An arginine at the start of a helix stands out in this site on pyridoxamine 5'-phosphate oxidase from Actinomycetes, where both chains of the starting antibody Fv converge on it.

Target sequence: MSVVVDLAEIADRLREFDRGYLLTAKDGLVKAVSVRASAEDGTLLVPAPGRGSLRNVGVNPAVTLLFPPTESRGMTLLVDGTAVAEGDDVRVTPTGAVLHKAVA

Starting design: VH: QVQLVQSGAEVKKPGASVKVSCKAFGYTFTSNAIHWVRQAPGQGLEWVGWISARVGITNYAQKFQGRVTMTRDTSISTAYMELSRLRSDDTAVYYCARTDDESIPLGIWGQGTMVTVSS VL: DIQMTQSPSSVSASVGDRVTIACRASESIDDDLNWYQQRPGKAPQLLIYAASNLNSGVPSRFSGSGSGTDFTLTINSLQPEDFATYYCQQDDNSDYTFGGGTKLEIK

Predicted structure:
């Protein structure tokens, strides 16, 4: 079950979460790296995800951020977006977001 | 000209805390993450974690989770690492290091801070 | 956690020798491997980044190779200043990890 999250709500929803994962892809292979994100003026900054994610973003800007719930009955926040590298960091411009029910 | 200068040596007793500083010179402090790496006497390098100087987000090695806190003060271009509940095997030189521009390996290192934990 | 295994842990060699040091990652890290030199009493210094690129100011007798899981640092025509400890380190993800180090000693 998924509940759509308005793009304008992402910053507020993100405050309910802590650690997540940045999902990037290259040549049909997905890389998942544990990250945190900061909301900035309609984008999400992902500090220092490592060279692997930076390389993937450089050739494929489509990314997903996945934030698991901080509580056992909570929902997962999924944010799809397009990303660019900024030095050590990845900046994601969201294109869609959902809250997804975790399997108990 | 780009330089990281660390605080001086510390002697601590088990159970105490230590806070090491790392002051940055010659570049825009918020442009690069600051990593902390330690080295026990006669031992190899051990990564402790990093802090984003820009936004203050941290990432710690699992071994130190719950005992380490990294912070920074952008007004004085300084990063800090605090390690609590010290024990004798925390005796080490603690280095701060900055990522290189463009390539992200640790290209700029501080001089190291010796922390000695003894009863 | 990506574990980095260096071998050998120490090497004895003479000035002029060719030395090879190995580093193996527990999973593929593409070319996201760096090499550092640490002289006694000094902070580490970056030698090689992204497996094979020499950092600015590093002598051409140093070279790096490999990708995936197996990596090599080679020092051609060893000089007295090269007697130090060498570390590999991966930056493929946000959790940097170092190899255990290889101490290069004068024979």
């Amino acid at each position: 079950m998924s509940v759509v999250v308005d793009l304008a709500e992402i910053a507020d929803r993100l405050r309910e979460f802590d650690r997540g994962y940045l999902l990037t892809a290259k040549d049909g292979l997905v890389k998942a790296v544990s990250v945190r994100a900061s909301a900035e003026d309609g984008t999400l900054l992902v500090p220092a995800p490592g060279r692997g994610s930076l390389r993937n973003v450089g050739v494929n800007p489509a990314v997903t951020l996945l934030f698991p719930p901080t509580e056992s009955r909570g929902m997962t926040l999924l944010v799809d977006g397009t990303a660019v590298a900024e030095g050590d960091d990845v900046r994601v411009t969201p294109t869609g977001a959902v809250l997804h029910k975790a399997v108990a | 000209q780009v330089q990281l200068v660390q605080s001086g040596a510390e002697v601590k007793k088990p159970g105490a805390s230590v806070k090491v500083s790392c002051k940055a010179f010659g570049y825009t402090f918020t442009s690069n993450a600051i990593h902390w790496v330690r080295q026990a006497p006669g031992q190899g390098l051990e990564w402790v974690g990093w802090i984003s100087a820009r936004v203050g987000i941290t990432n710690y090695a699992q071994k130190f989770q719950g005992r380490v806190t990294m912070t920074r003060d952008t007004s004085i271009s300084t990063a800090y690492m605090e390690l609590s509940r010290l024990r004798s095997d925390d005796t080490a030189v603690y280095y701060c290091a900055r990522t290189d521009d463009e390539s992200i390996p640790l290209g700029i290192w501080g001089q190291g801070t010796m922390v000695t934990v003894s009863s | 956690d990506i574990q980095m295994t260096q071998s050998p842990s120490s090497v004895s060699a003479s000035v002029g020798d060719r030395v090879t040091i190995a580093c193996r990652a527990s999973e593929s890290i593409d070319d996201d491997l760096n090499w550092y030199q640490q002289r006694p009493g000094k902070a580490p210094q970056l030698l090689i980044y992204a497996a094979s690129n020499l950092n600015s100011g590093v002598p051409s007798r140093f070279s790096g190779s490999g990708s995936g899981t197996d990596f090599t640092l080679t020092i051609n025509s060893l000089q007295p200043e090269d007697f130090a400890t060498y570390y590999c380190q991966q930056d493929d993800n946000s959790d940097y990890t170092f190899g255990g180090g290889t101490k290069l000693e004068i024979k």

All structures and outcomes here are computed predictions of the interface, not measurements. Binder residues carry H: (heavy) or L: (light), target residues have no prefix, and numbering is sequential along each chain.

The arginine, R51, forms a basic patch with R55 and K31 that faces light-chain aspartates. Heavy-chain CDR-H2 covers L45, P47 and A48, while other heavy-chain contacts reach the acidic E40 and D88. Each step mutates the best design so far, called the parent.

## Step 1

With I to K at position H:104 and D to Q at position L:32, the variant is predicted to bind about as well as the parent. The CDR-H3 lysine gains a backbone hydrogen bond to R51, while the CDR-L1 glutamine still rests against R51 but gives up salt bridges to R51 and R55. Gain and loss may cancel, and the parent stays.

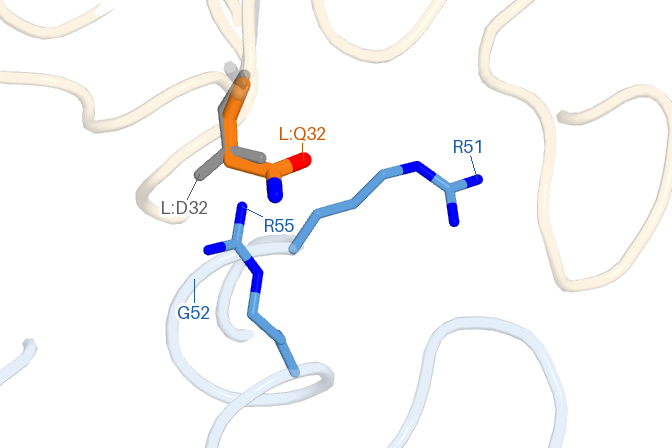
D to Q at position L:32 near R51, G52 and R55, with the old side chain gray, the new one orange and target residues blue. In every panel, a dashed line is a polar contact in that particular model; the text goes by what most predictions agree on, which may be fewer bonds.

## Step 2

For R to D at position H:54 and S to D at position H:103, the model gives greatly impaired binding. In the parent, H:R54 pairs with E40 and lies against L45, and H:S103 makes a backbone hydrogen bond to R51. Repulsion from E40 is plausible, but the variant cannot be placed reliably, so its contacts are unknown. Neither mutation is kept.

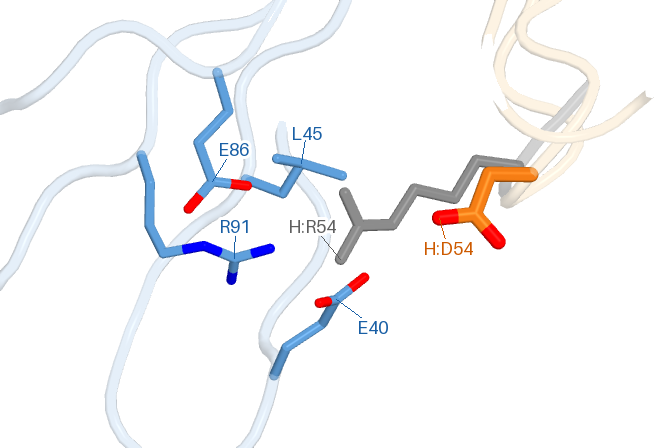
R to D at position H:54, overlaid on the parent's pose, near E40, L45 and R91.

## Step 3

N to W at position H:32 with S to P at position L:94 is predicted to be strongly unfavorable. H:N32 only grazes D88, whereas L:S94 hydrogen-bonds to the backbones of S34 and P49. The variant has no dependable docked structure to show which mutation is responsible, and both are dropped.

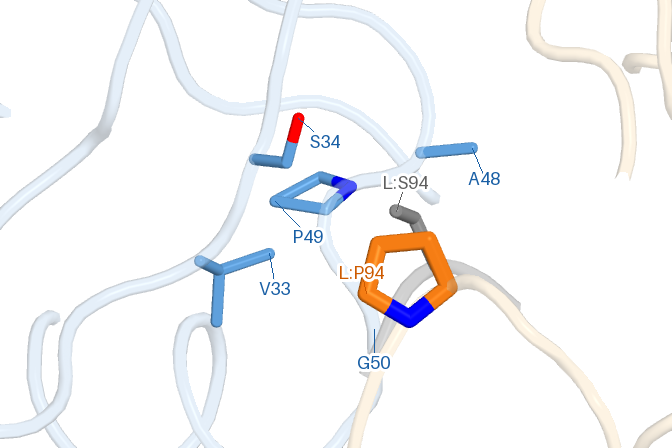
S to P at position L:94 near V33, S34 and P49.

## Step 4

The variant with I to L at position H:104 and D to S at position L:32 is expected to bind more tightly than the parent. Leucine settles against G50, R51, L54 and D88, where isoleucine made little contact, perhaps because its branch lies farther from the backbone. Serine stays against R51 and trades two salt bridges for a hydrogen bond to R55. H:S103 loses its bond to R51. Both mutations are carried forward.

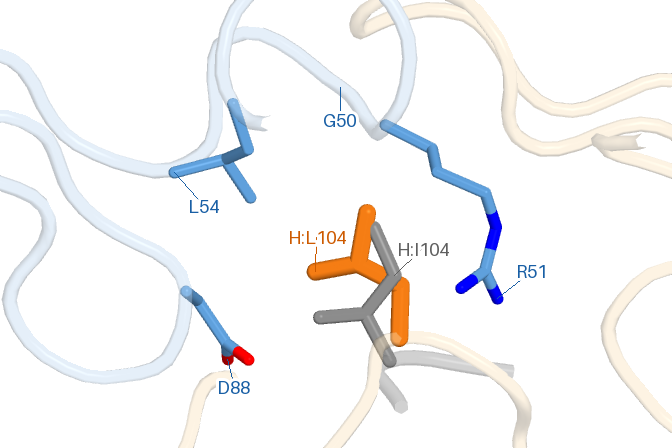
I to L at position H:104 near G50, R51, L54 and D88.

## Step 5

The set of D to T at position L:92 and N to Q at position L:93 underperforms the parent by far in the prediction. Threonine keeps a backbone bond to G52 but lacks the aspartate's salt bridges to K31 and R55, and glutamine loses close contact with V33. Two CDR-L1 contacts with R55 also go, suggesting a wider loosening around the basic patch. The parent stays.

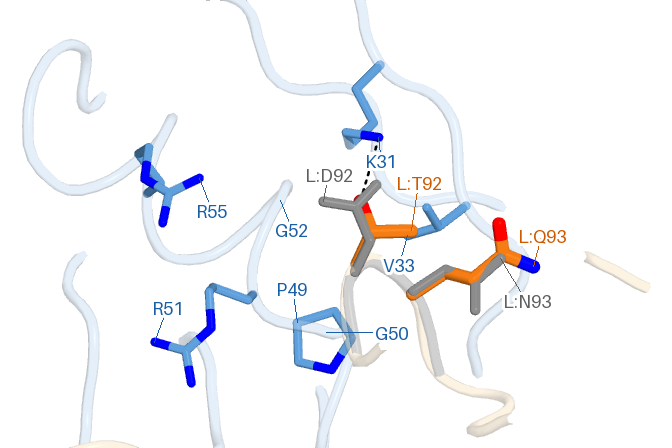
D to T at position L:92 and N to Q at position L:93 near K31, V33, G52 and R55.

## Step 6

Next to the parent, the variant with N to S at position H:32 and V to L at position H:55 is predicted to bind worse. Serine, like asparagine, only brushes D88. Leucine adds P47 to valine's contacts with S38 and L45, but H:I57 loses A37, so the extra bulk may disturb CDR-H2. Neither is kept.

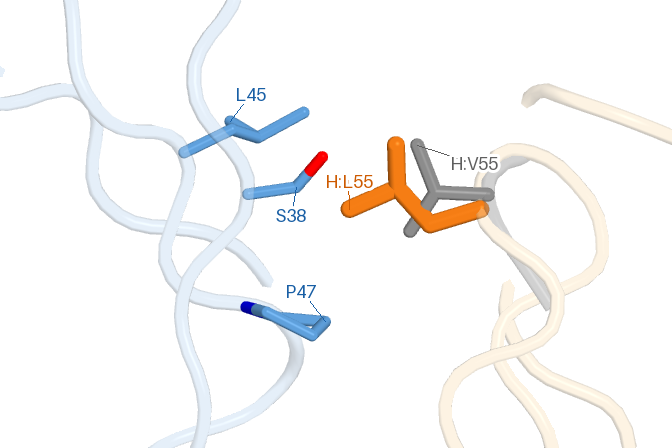
V to L at position H:55 near S38, L45 and P47.

## Step 7

Modelling N to D at position H:59 and I to Y at position L:29 gives severely impaired binding. A hydrogen bond from H:59 to R19 becomes a salt bridge, L:29 remains at the fringe of R55, and L:N93 gains a bond to K31. These contacts do not explain the decline. The parent stays.

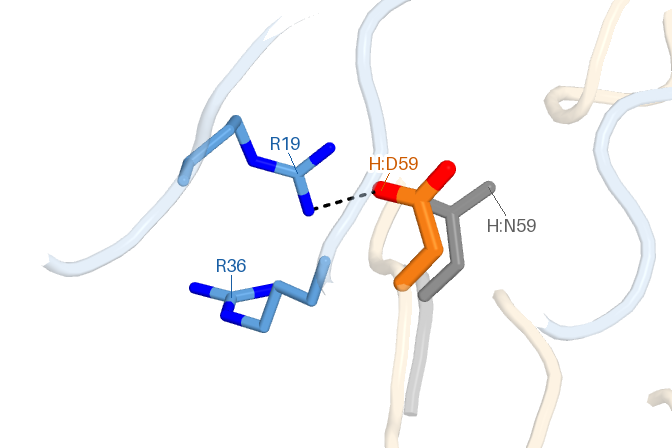
N to D at position H:59 near R19 and R36.

## Step 8

R to I at position H:54 with D to W at position L:31 is computed to be highly unfavorable. Isoleucine removes a positive charge near R91 but scarcely reaches L45. Tryptophan forfeits a salt bridge to R55 and finds little packing in return, a likely cost. Contacts with P49 and G50 are lost elsewhere, and both mutations are dropped.

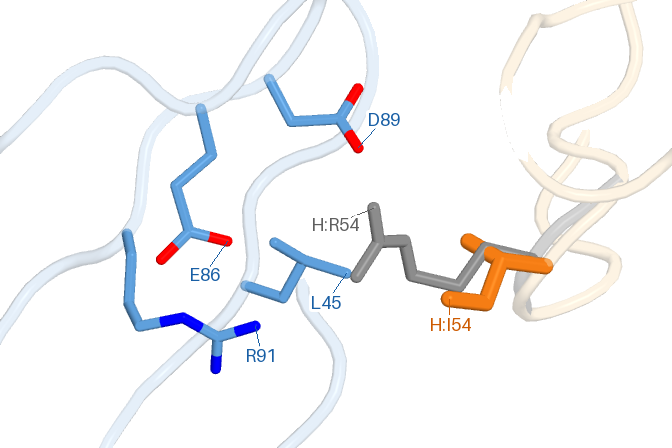
R to I at position H:54 near L45, D89 and R91.

## Step 9

The variant with S to P at position L:94 and Y to R at position L:96 is expected to bind more tightly than the parent. Proline gives up serine's hydrogen bonds and lies against V33 and P49, nonpolar partners that plausibly suit its ring. Arginine skims A48 and G50, where tyrosine had no steady contact, and L:N93 trades V33 for a bond to K31. Both mutations are carried forward, which suggests that proline alone does not account for step 3.

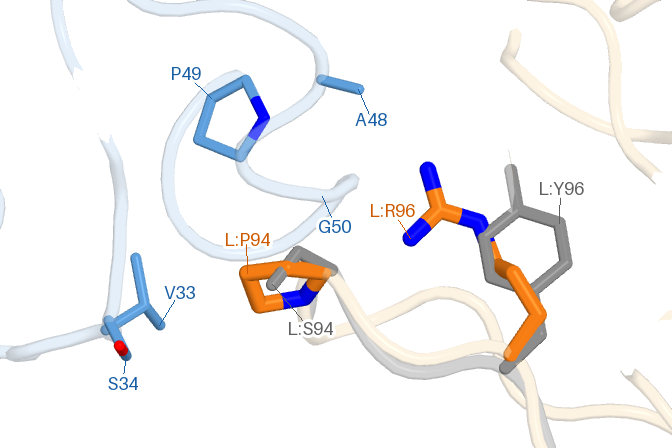
S to P at position L:94 and Y to R at position L:96 near V33, A48, P49 and G50.

## Step 10

The pair S to N at position L:32 and D to N at position L:91 is predicted to underperform the parent. The hydrogen bond from L:32 moves from R55 to R51. L:91 keeps its backbone bond to R51 but loses its salt bridge and packing, and H:L104 loses contact with G50 and R51. A new bridge from L:D31 to R51 apparently cannot compensate. The parent stays.

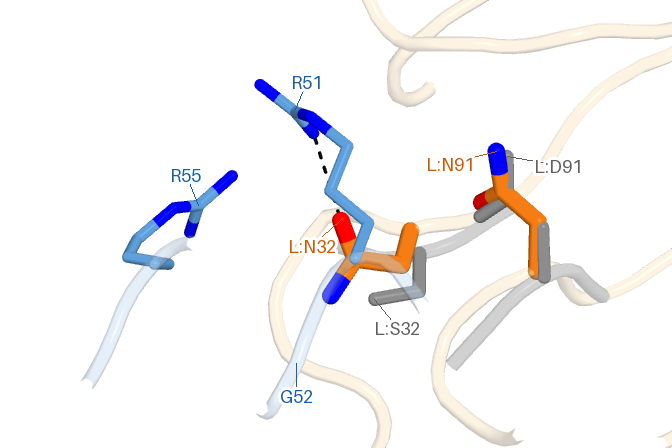
S to N at position L:32 and D to N at position L:91 near R51, G52 and R55.

## Step 11

With R to T at position H:54 and D to N at position L:92, predicted binding is worse than the parent's. Threonine loses the E40 salt bridge and most contact with L45. Asparagine still hydrogen-bonds to the target backbone but loses the bridges to K31 and R55, suggesting that charge matters at one or both positions. Neither is kept.

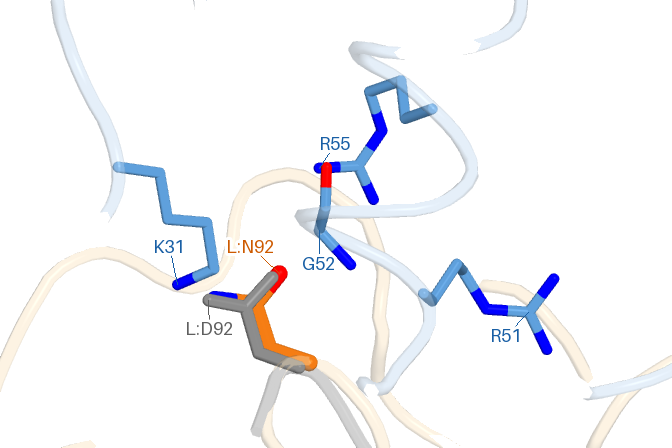
D to N at position L:92 near K31, R51, G52 and R55.

## Step 12

For A to Y at position L:50 and D to W at position L:92, the model gives much weaker binding. The CDR-L2 tyrosine reaches R51, which alanine hardly met, and tryptophan lies against K31 and G52. This packing seems a poor exchange for the aspartate's two salt bridges and for neighboring contacts lost at R51 and R55. The parent stays.

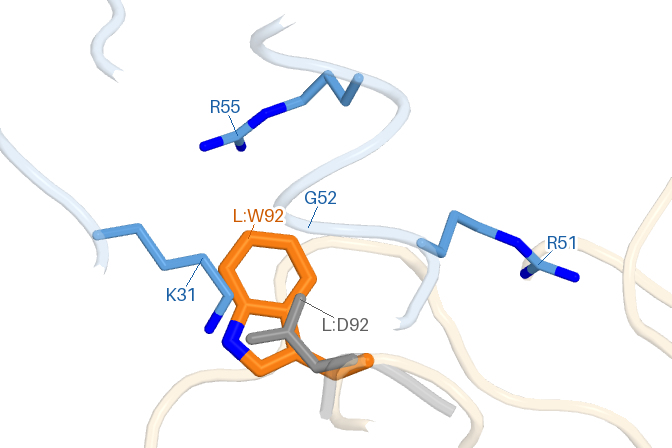
D to W at position L:92 near K31, R51, G52 and R55.

## Step 13

S to K at position H:52 with P to G at position L:94 is predicted to be unfavorable. Lysine retains P47 and adds salt bridges to D88 and D89, but its neighbors lose packing on A37, S38 and L45. Glycine swaps proline's contacts with V33 and P49 for a backbone bond to P49. Lost packing may outweigh the polar gains, and both are dropped.

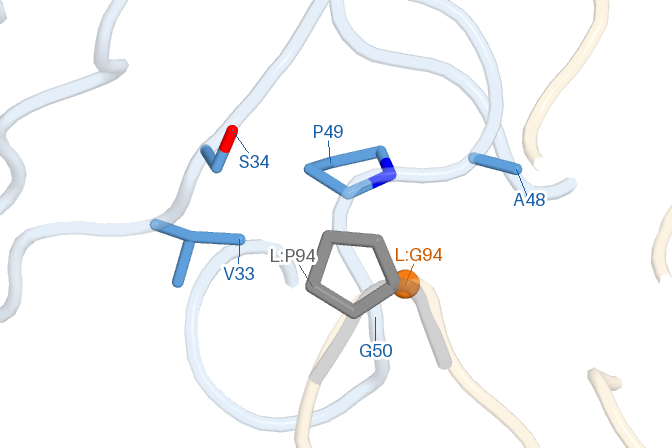
P to G at position L:94 near V33, S34 and P49.

## Step 14

The variant with N to R at position H:32 and A to V at position H:33 is expected to bind more tightly than the parent. These CDR-H1 positions had little or no contact in the parent. Arginine now forms a salt bridge with D88, while valine fits against A48 and D88 and makes a backbone hydrogen bond to D88. Although H:L104 loses D88, the pair appears to hold this acidic loop better, and both are carried forward.

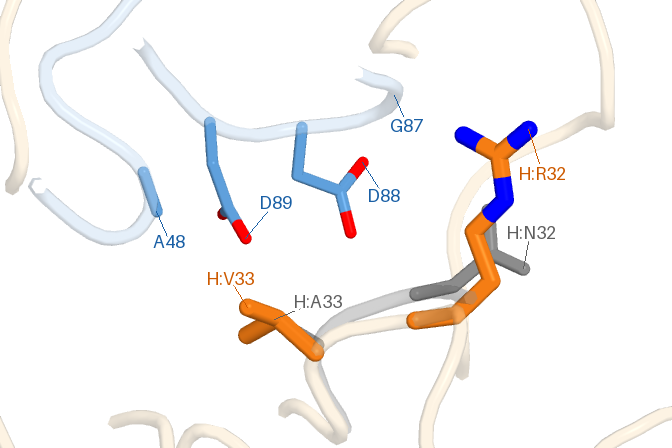
N to R at position H:32 and A to V at position H:33 near A48, G87, D88 and D89.

## Step 15

The set of L to T at position H:104 and N to Y at position L:93 roughly matches the parent in predicted binding. Threonine keeps R51 but loses L54, while tyrosine preserves the K31 hydrogen bond and adds packing on K31 and V33. An R51 salt bridge shifts from L:D91 to L:D31. The changes seem to balance, and the parent stays.

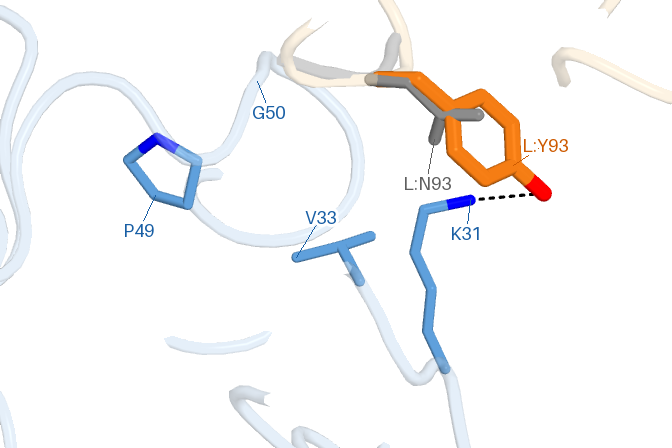
N to Y at position L:93 near K31, V33 and P49.

## Step 16

Next to the parent, the variant with D to K at position L:30 and P to R at position L:94 is predicted to bind far worse. Neither new residue holds a steady contact, so a salt bridge to R55 and the packing on V33 and P49 disappear. The basic patch probably repels the added positive charge. Neither is kept.

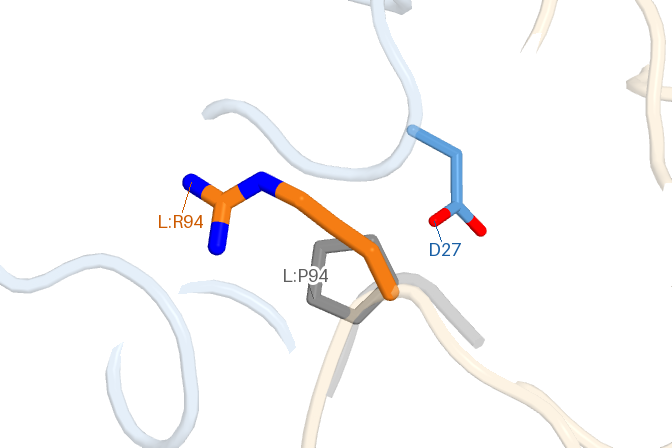
P to R at position L:94, with the parent overlaid on the variant's pose and D27 drawn.

## Step 17

Modelling R to H at position H:54 and V to W at position H:55 gives sharply impaired binding. Histidine loses the E40 salt bridge and the L45 contact. Tryptophan covers E40 as well as S38 and L45, but H:I57 loses A37, as in step 6, again suggesting crowding. Both are dropped.

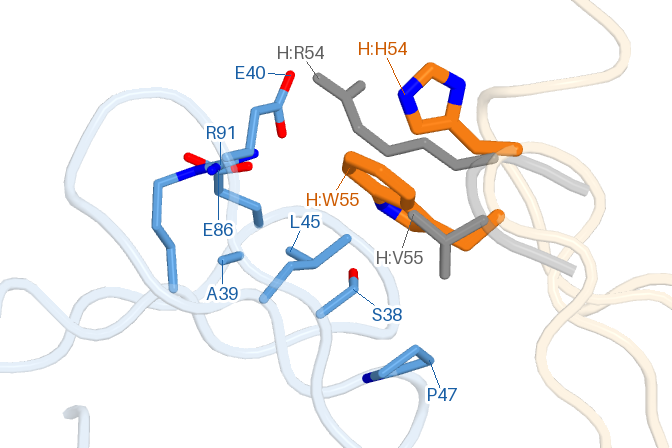
R to H at position H:54 and V to W at position H:55 near S38, E40, L45 and R91.

## Final design

The best design comes from step 14 and combines the mutations of steps 4, 9 and 14. It is predicted to bind far better than the start, with a confidently modelled interface.

Final sequence: VH: QVQLVQSGAEVKKPGASVKVSCKAFGYTFTSRVIHWVRQAPGQGLEWVGWISARVGITNYAQKFQGRVTMTRDTSISTAYMELSRLRSDDTAVYYCARTDDESLPLGIWGQGTMVTVSS VL: DIQMTQSPSSVSASVGDRVTIACRASESIDDSLNWYQQRPGKAPQLLIYAASNLNSGVPSRFSGSGSGTDFTLTINSLQPEDFATYYCQQDDNPDRTFGGGTKLEIK

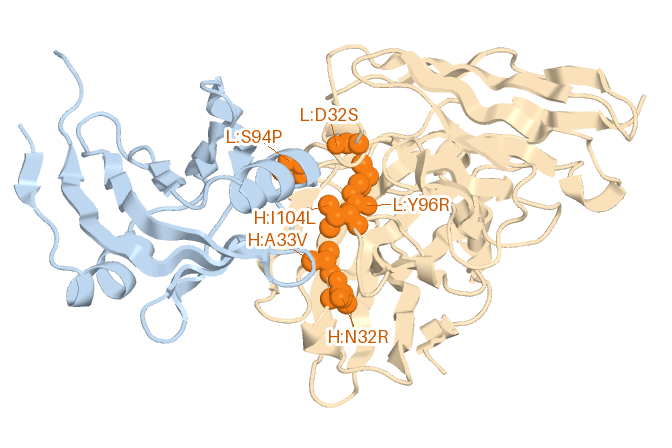
The final complex, with the target pale blue, the binder pale orange and side chains that differ from the start as orange spheres.

## What the predictions favor

Because the mutations come in pairs, preferences at single positions are inferences. Opposite K31, R51 and R55, the predictions favor aspartates at L:30, L:31, L:91 and L:92, with the CDR-L3 backbone bonded to R51 and G52. L:32 can do without a charge and accepts serine. Opposite D88 and E40, they favor arginines at H:32 and H:54, respectively.

Elsewhere they favor moderately sized nonpolar side chains: leucine at H:104 against R51 and L54, valine at H:33 against A48 and D88, and proline at L:94, accompanied by L:R96, against V33 and P49. H:W50, H:S52 and H:I57 cover P47, and H:V55 covers L45.

They disfavor neutralizing or reversing the four aspartates, replacing H:R54, enlarging H:55, and gaining salt bridges at the expense of existing packing.